Engineer: The target is a bacterial NIPSNAP domain-containing protein, and the site lies mainly along one helix and the loop after it.

The target sequence is: MIYELRVYRVTPGRMQEVLDRFEKIVFRYWEKYDIRPAGFWTTVIGECHLDLHQILVWESLADREEKWSAIMSDADFKAEMALTERNGVLVSSVTNTIMAPTRFSKMQ

The starting design, a 68-residue minibinder, is: NDFLYKSDEERAAMKAVAALRELARSIKEKPDLTQEEKDKKLKIVYEIIELLEQGKGEEAYELFKELQ

Analyst: Every structure and binding effect here is predicted by computation, not measured. Each swap is in the binder, and each step builds on the best design so far.

Engineer: The first step pairs Lys30Thr with Tyr61His. Lys30, in a loop, grazes target Asp76, while Tyr61 in helix 3 rests against target Leu83 and Arg86. I need a binder at least as good as the start. Does this clear that bar?

Analyst: No, it is predicted to fall far short. No reliable bound arrangement emerges. Histidine may cover Leu83 less well than tyrosine, but the effects of the two swaps can't be separated.

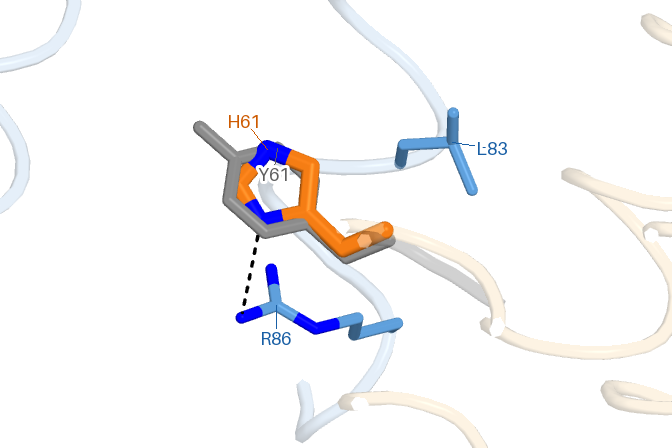
Tyr61His beside target Leu83 and Arg86, with the old side chain gray, the new one orange and target residues blue. Dashes in these pictures mark polar contacts in a single prediction; only those that persist from model to model count as bonds in the text.

Engineer: Glu58 in helix 3 lies against target Arg86, forms a salt bridge with it and hydrogen-bonds to target Asn87. Is Glu58His a help, a hindrance or neither?

Analyst: A large hindrance in the predictions. The new contacts are uncertain, but losing the negative charge that pairs with arginine is a likely cause.

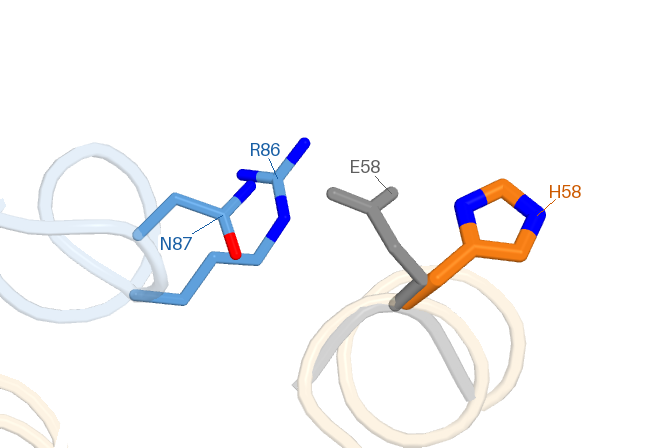
Glu58His laid onto the earlier design's pose, with target Arg86 and Asn87.

Engineer: Ala16 in helix 1 sits against target Ala82. Would Ala16Trp make a stronger or weaker binder?

Analyst: Weaker, as modelled, and with no dependable placement on the target. Alanine facing alanine suggests closely spaced helices, which may leave too little room for tryptophan.

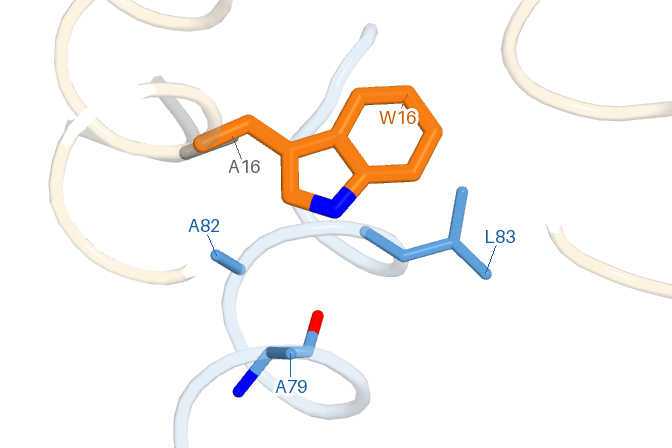
Ala16Trp with target Ala79, Ala82 and Leu83.

Engineer: What happens to binding if Ala16Phe changes that same contact with target Ala82?

Analyst: It is predicted to go down. The complex is again uncertain. Phenylalanine is smaller than tryptophan, but its rigid ring is probably still too bulky.

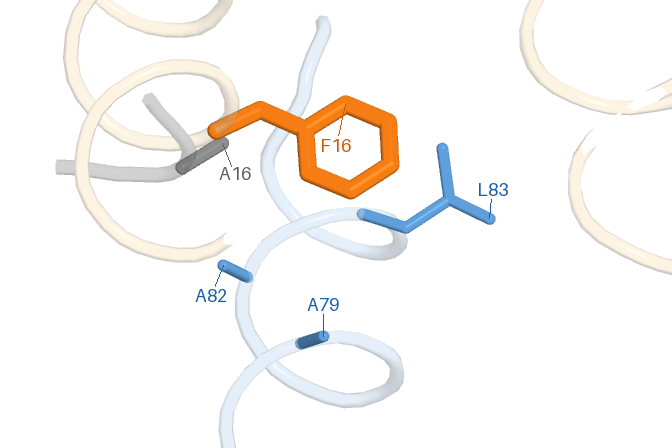
Ala16Phe with target Ala79, Ala82 and Leu83.

Engineer: Leu52 in helix 2 touches target Leu83. Will the target be bound less tightly after Leu52Glu?

Analyst: Yes, less tightly, by prediction. There are no trustworthy new contacts to read, but putting a carboxylate against leucine probably costs it favorable contact with water and offers no partner in return.

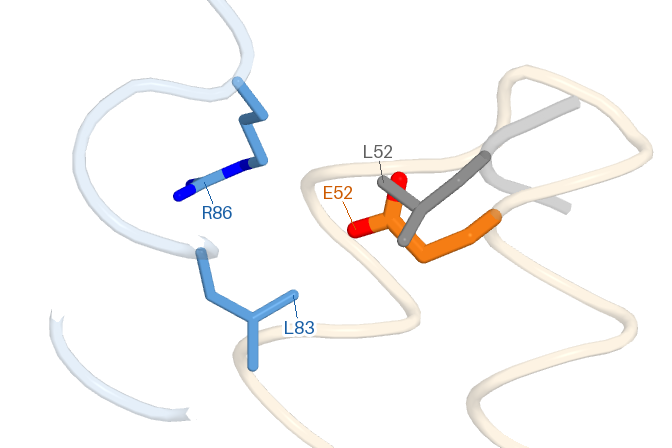
Leu52Glu near target Leu83 and Arg86.

Engineer: Back at Ala16, opposite target Ala82, is there any binding penalty from Ala16Lys?

Analyst: Yes, a predicted penalty, with the binder's placement unresolved. Flexible lysine loses ground as both rings do, which suggests that size is the shared problem.

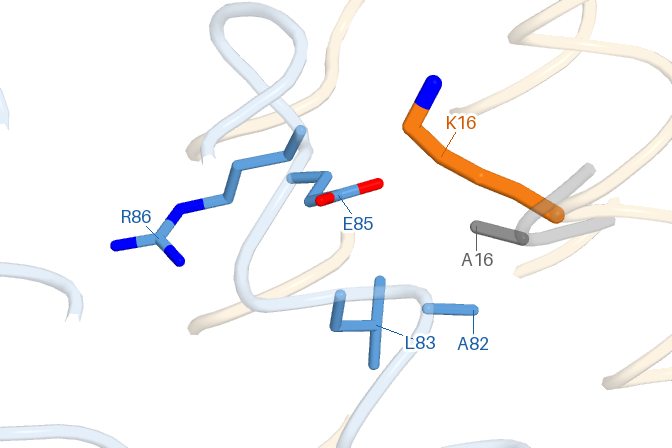
Ala16Lys with target Ala82, Leu83, Glu85 and Arg86.

Engineer: Ser26Ile comes with Tyr61Glu. Ser26 in helix 1 just brushes target Ala75, and Tyr61 lies on target Leu83 and Arg86. Does the pair at least match the best design so far?

Analyst: No, its computed binding falls far short, and no clear pose emerges. Trading a ring for a charge beside Leu83 could explain that, though Ser26Ile may contribute.

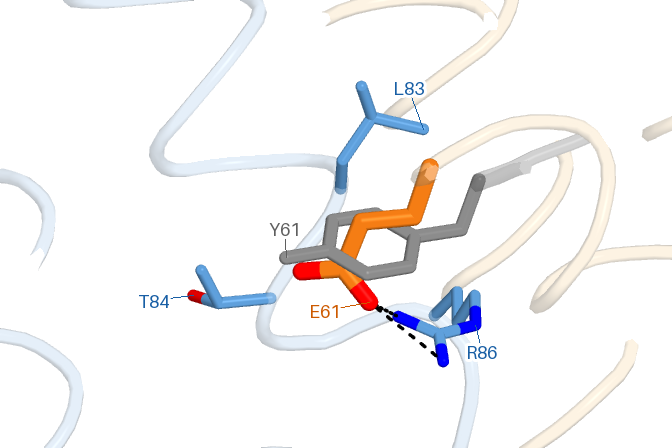
Tyr61Glu with target Leu83, Thr84 and Arg86.

Engineer: Leu23 in helix 1 nestles against target Ala75 and Asp76. What is your verdict on Leu23His?

Analyst: A major hindrance to predicted binding. Where histidine would sit is unclear, but its flat, polar ring is probably a poor substitute for leucine's branched hydrocarbon.

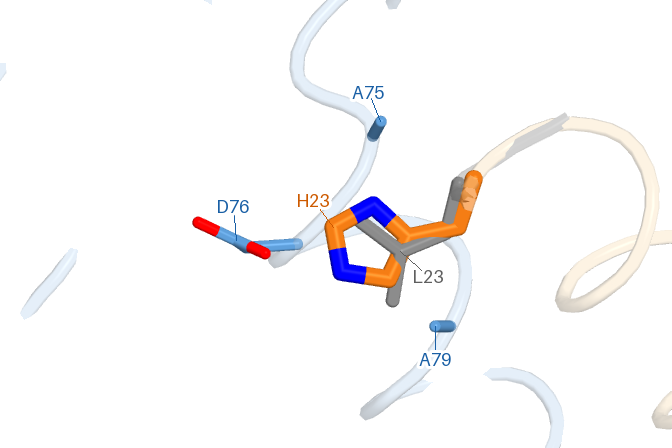
Leu23His with target Ala75, Asp76 and Ala79.

Engineer: Gly57 in helix 3 scarcely reaches target Arg86. Is the binder stronger or weaker with Gly57Asp?

Analyst: It is expected to be weaker. An acid near arginine sounds attractive, and without a reliable structure the contacts don't explain the loss. The start remains the best design so far.

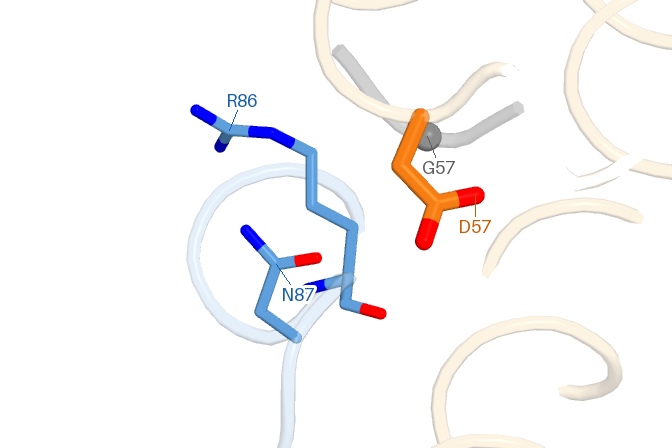
Gly57Asp near target Arg86 and Asn87.

Engineer: Glu58Asp shortens the acid that leans on target Arg86, pairs with its charge and hydrogen-bonds to target Asn87. What happens to binding?

Analyst: It goes up sharply in the predictions, so Glu58Asp is carried forward. Asp58 no longer packs against Arg86 but keeps the salt bridge and the bond to Asn87, and the backbone of binder Gly57 gains a hydrogen bond to Arg86. The shorter side chain may let helix 3 settle better against the target loop.

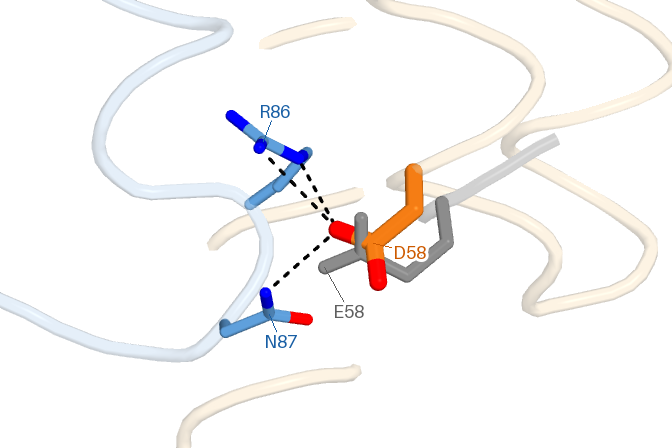
Glu58Asp with target Arg86 and Asn87.

Engineer: Gln68, at the binder's tail, hydrogen-bonds to target Tyr29 and Glu80. Will Gln68Asn loosen binding?

Analyst: No, the modelled hold is about equally tight, and Gln68 stays. Asn68 makes no lasting contact with the target, so those bonds from a probably mobile chain end seem to be worth little.

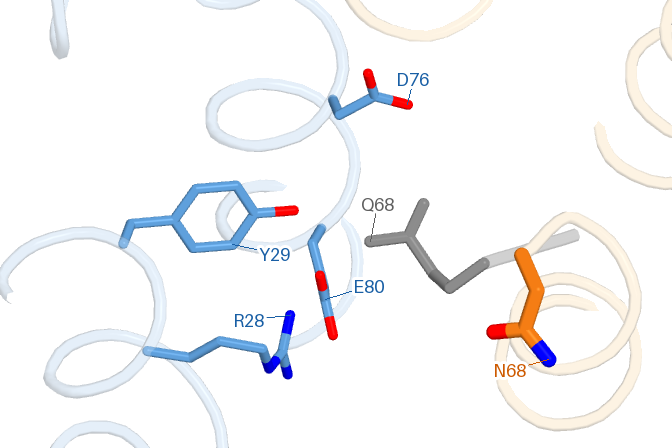
Gln68Asn with target Arg28, Tyr29, Asp76 and Glu80.

Engineer: Leu23 now rests on target Ala75, Asp76 and Ala79. Any penalty from Leu23Ser?

Analyst: Yes, a heavy predicted penalty. Ser23 hydrogen-bonds to Asp76 but gives up leucine's packing. Binder Ala19 and Glu22 pick up contacts with target Lys78 and Ala75 respectively, while Gly57 loses its backbone bond to target Arg86. The gains apparently can't replace a well-fitted nonpolar side chain.

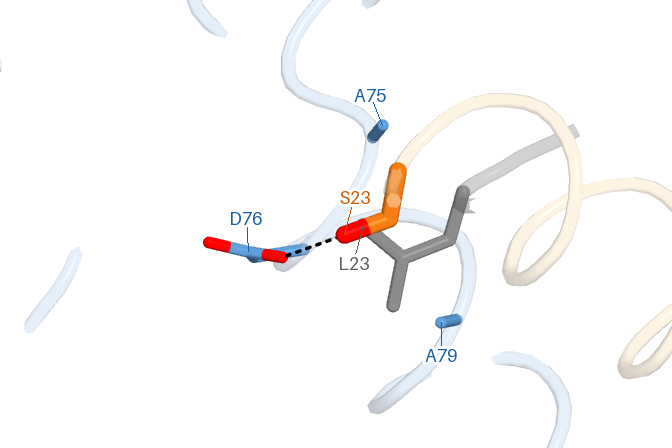
Leu23Ser with target Ala75, Asp76 and Ala79.

Engineer: Leu23Trp puts a larger side chain on that same target patch. Is it at least as good as the best design so far?

Analyst: No, it is computed to fall far below it. Trp23 keeps leucine's partners and adds a hydrogen bond to target Asp76, yet Gly57's bond to target Arg86 disappears. The bulky ring may shift the binder, so added contacts need not mean a better fit.

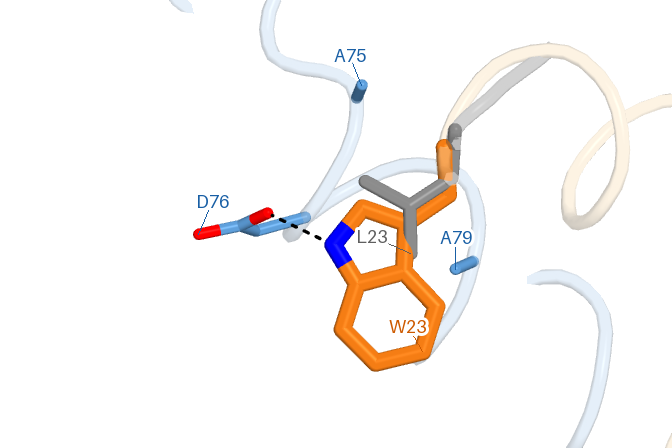
Leu23Trp with target Ala75, Asp76 and Ala79.

Engineer: This step combines Leu23Ile, at that patch, with Asp58Asn, where the acid engages target Arg86 and Asn87. Help, hindrance or neither?

Analyst: A severe hindrance, as predicted, leaving no credible pose. Asparagine lacks the charge for a salt bridge, and isoleucine branches closer to the backbone than leucine. Either or both could be responsible.

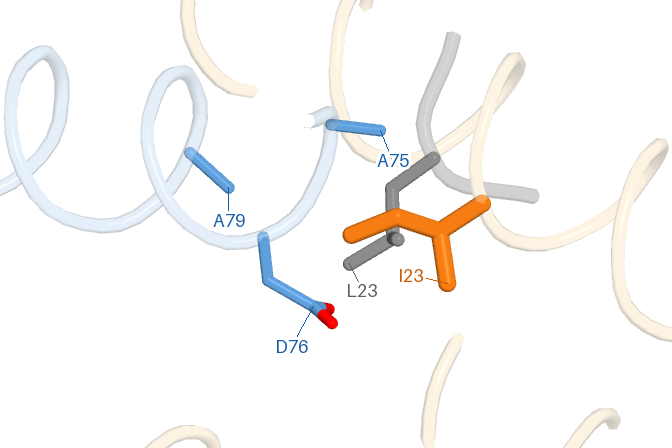
Leu23Ile with target Ala75, Asp76 and Ala79.

Engineer: Phe64 in helix 3 lies across target Ala79, Glu80 and Leu83. Would you call Phe64His stronger or weaker?

Analyst: Stronger in the predictions, and it joins Glu58Asp in the best design so far. His64 still packs against Glu80 and Leu83 and now hydrogen-bonds to Glu80. The Ala79 contact goes, as does Gly57's bond to target Arg86. A polar ring probably suits a spot where an acid borders a leucine.

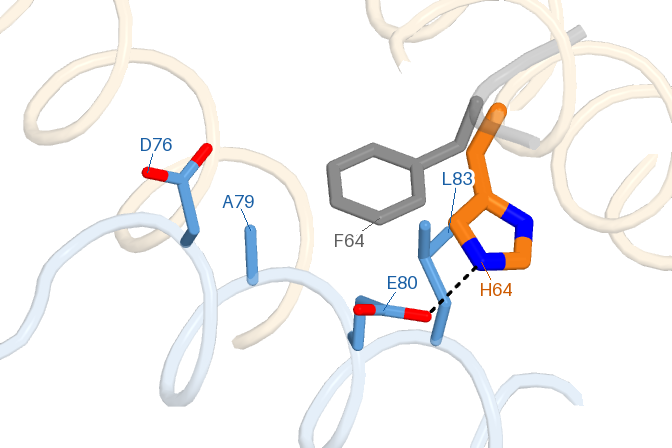
Phe64His with target Asp76, Ala79, Glu80 and Leu83.

Engineer: Gly57 is back to skimming target Arg86. What happens to binding with Gly57Asn?

Analyst: It is expected to stay about level, so glycine remains. Asn57 touches Arg86 and hydrogen-bonds to its backbone and to target Asn87, while binder Ala16 reaches target Leu83. The new bonds may only repay the cost of taking those polar groups out of water.

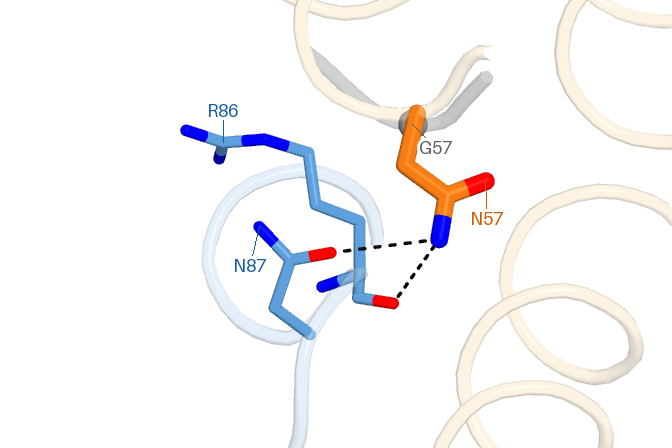
Gly57Asn with target Arg86 and Asn87.

Engineer: Asp58 still has its salt bridge to target Arg86 and its hydrogen bond to target Asn87. Is the target held less tightly after Asp58Ile?

Analyst: Yes, far less tightly, as modelled. Ile58 only grazes Arg86, and binder Leu23 loses contact with target Ala79. Isoleucine can make neither polar interaction, which likely accounts for the drop.

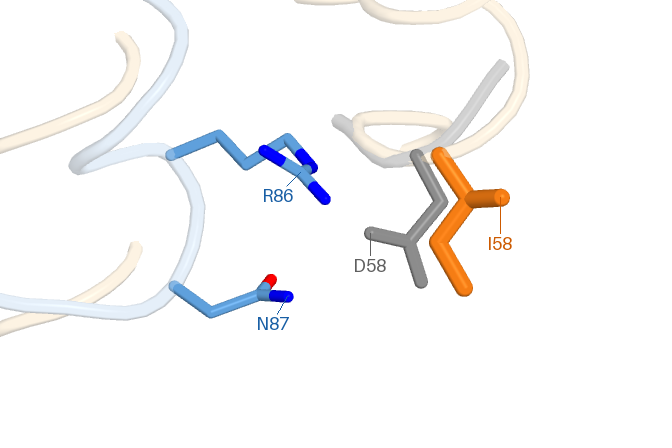
Asp58Ile with target Arg86 and Asn87.

Engineer: Asp8 in helix 1 has only a glancing contact with target Gly88. Does Asp8Tyr carry a penalty?

Analyst: None is predicted, and no real bonus either, so Asp8 stays. Tyr8 finds no steady partner on the target. Gly57's backbone bond to target Arg86 returns, suggesting that this bond alone doesn't decide the outcome.

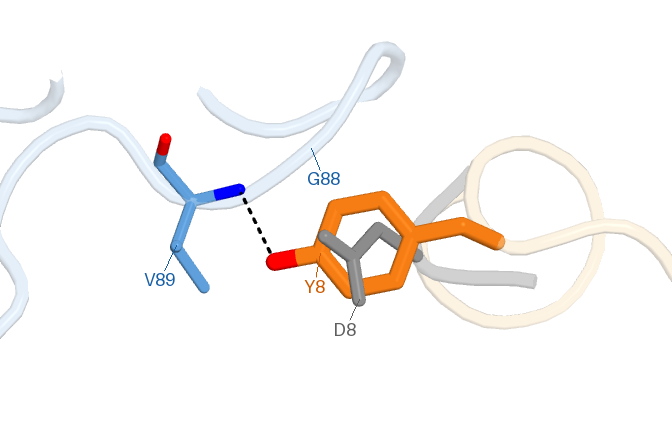
Asp8Tyr near target Gly88 and Val89.

Engineer: Ala12Gln comes with Tyr61Phe. Ala12 in helix 1 touches target Arg86, and Tyr61 sits on target Leu83 and Arg86. Does the pair clear the bar set by the best design so far?

Analyst: Yes, it is predicted to surpass it, and both swaps are kept. Gln12 lies along target Glu85, Gly88 and Val89. Phe61 retains tyrosine's partners and adds target Ile25 and Thr84. Binder Ala16 gains contact with target Leu83, and Gly57 regains its backbone bond to target Arg86. Glutamine's reach may help, and the ring may settle deeper without its hydroxyl, but neither swap can be credited alone.

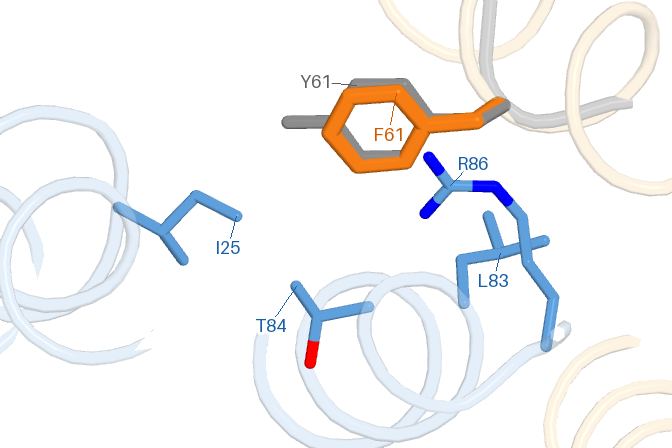
Tyr61Phe with target Ile25, Leu83, Thr84 and Arg86.

Engineer: Which design comes out best overall?

Analyst: The one carrying Ala12Gln, Glu58Asp, Tyr61Phe and Phe64His. Its predicted binding is far better than the start's, and its interface is modelled with confidence.

Its sequence is: NDFLYKSDEERQAMKAVAALRELARSIKEKPDLTQEEKDKKLKIVYEIIELLEQGKGDEAFELHKELQ

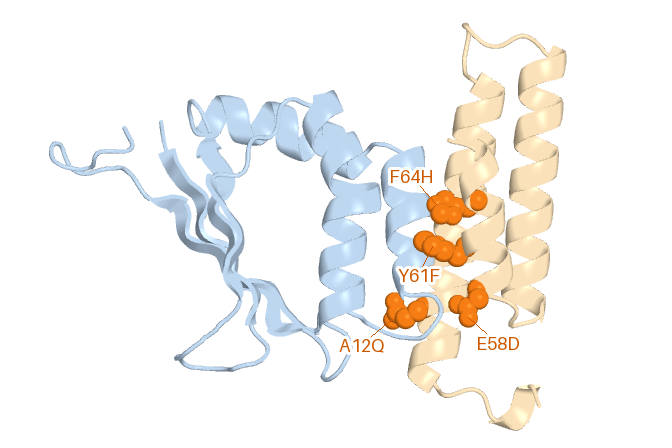
The whole final complex, with the target pale blue, the binder pale orange and side chains that differ from the start as orange spheres.

Engineer: What does this target want from a binder?

Analyst: The predictions favor an acid at binder position 58, facing target Arg86 and Asn87, with aspartate well ahead of glutamate. At position 23 they favor leucine against target Ala75, Asp76 and Ala79. Around target Leu83 they prefer small Ala16, nonpolar Leu52 and an aromatic ring at 61, with His64 providing both packing and a hydrogen bond to target Glu80. Phe61 and Gln12 are supported only as a pair.

They argue against removing the charge at 58, adding bulk at 16, placing an acid at 52 or 57, or trading Leu23 for something polar or much larger. The swaps tried at 8 and 68 make little difference. Extra hydrogen bonds alone don't ensure tighter predicted binding, so the side chain's size and charge have to suit its place as well.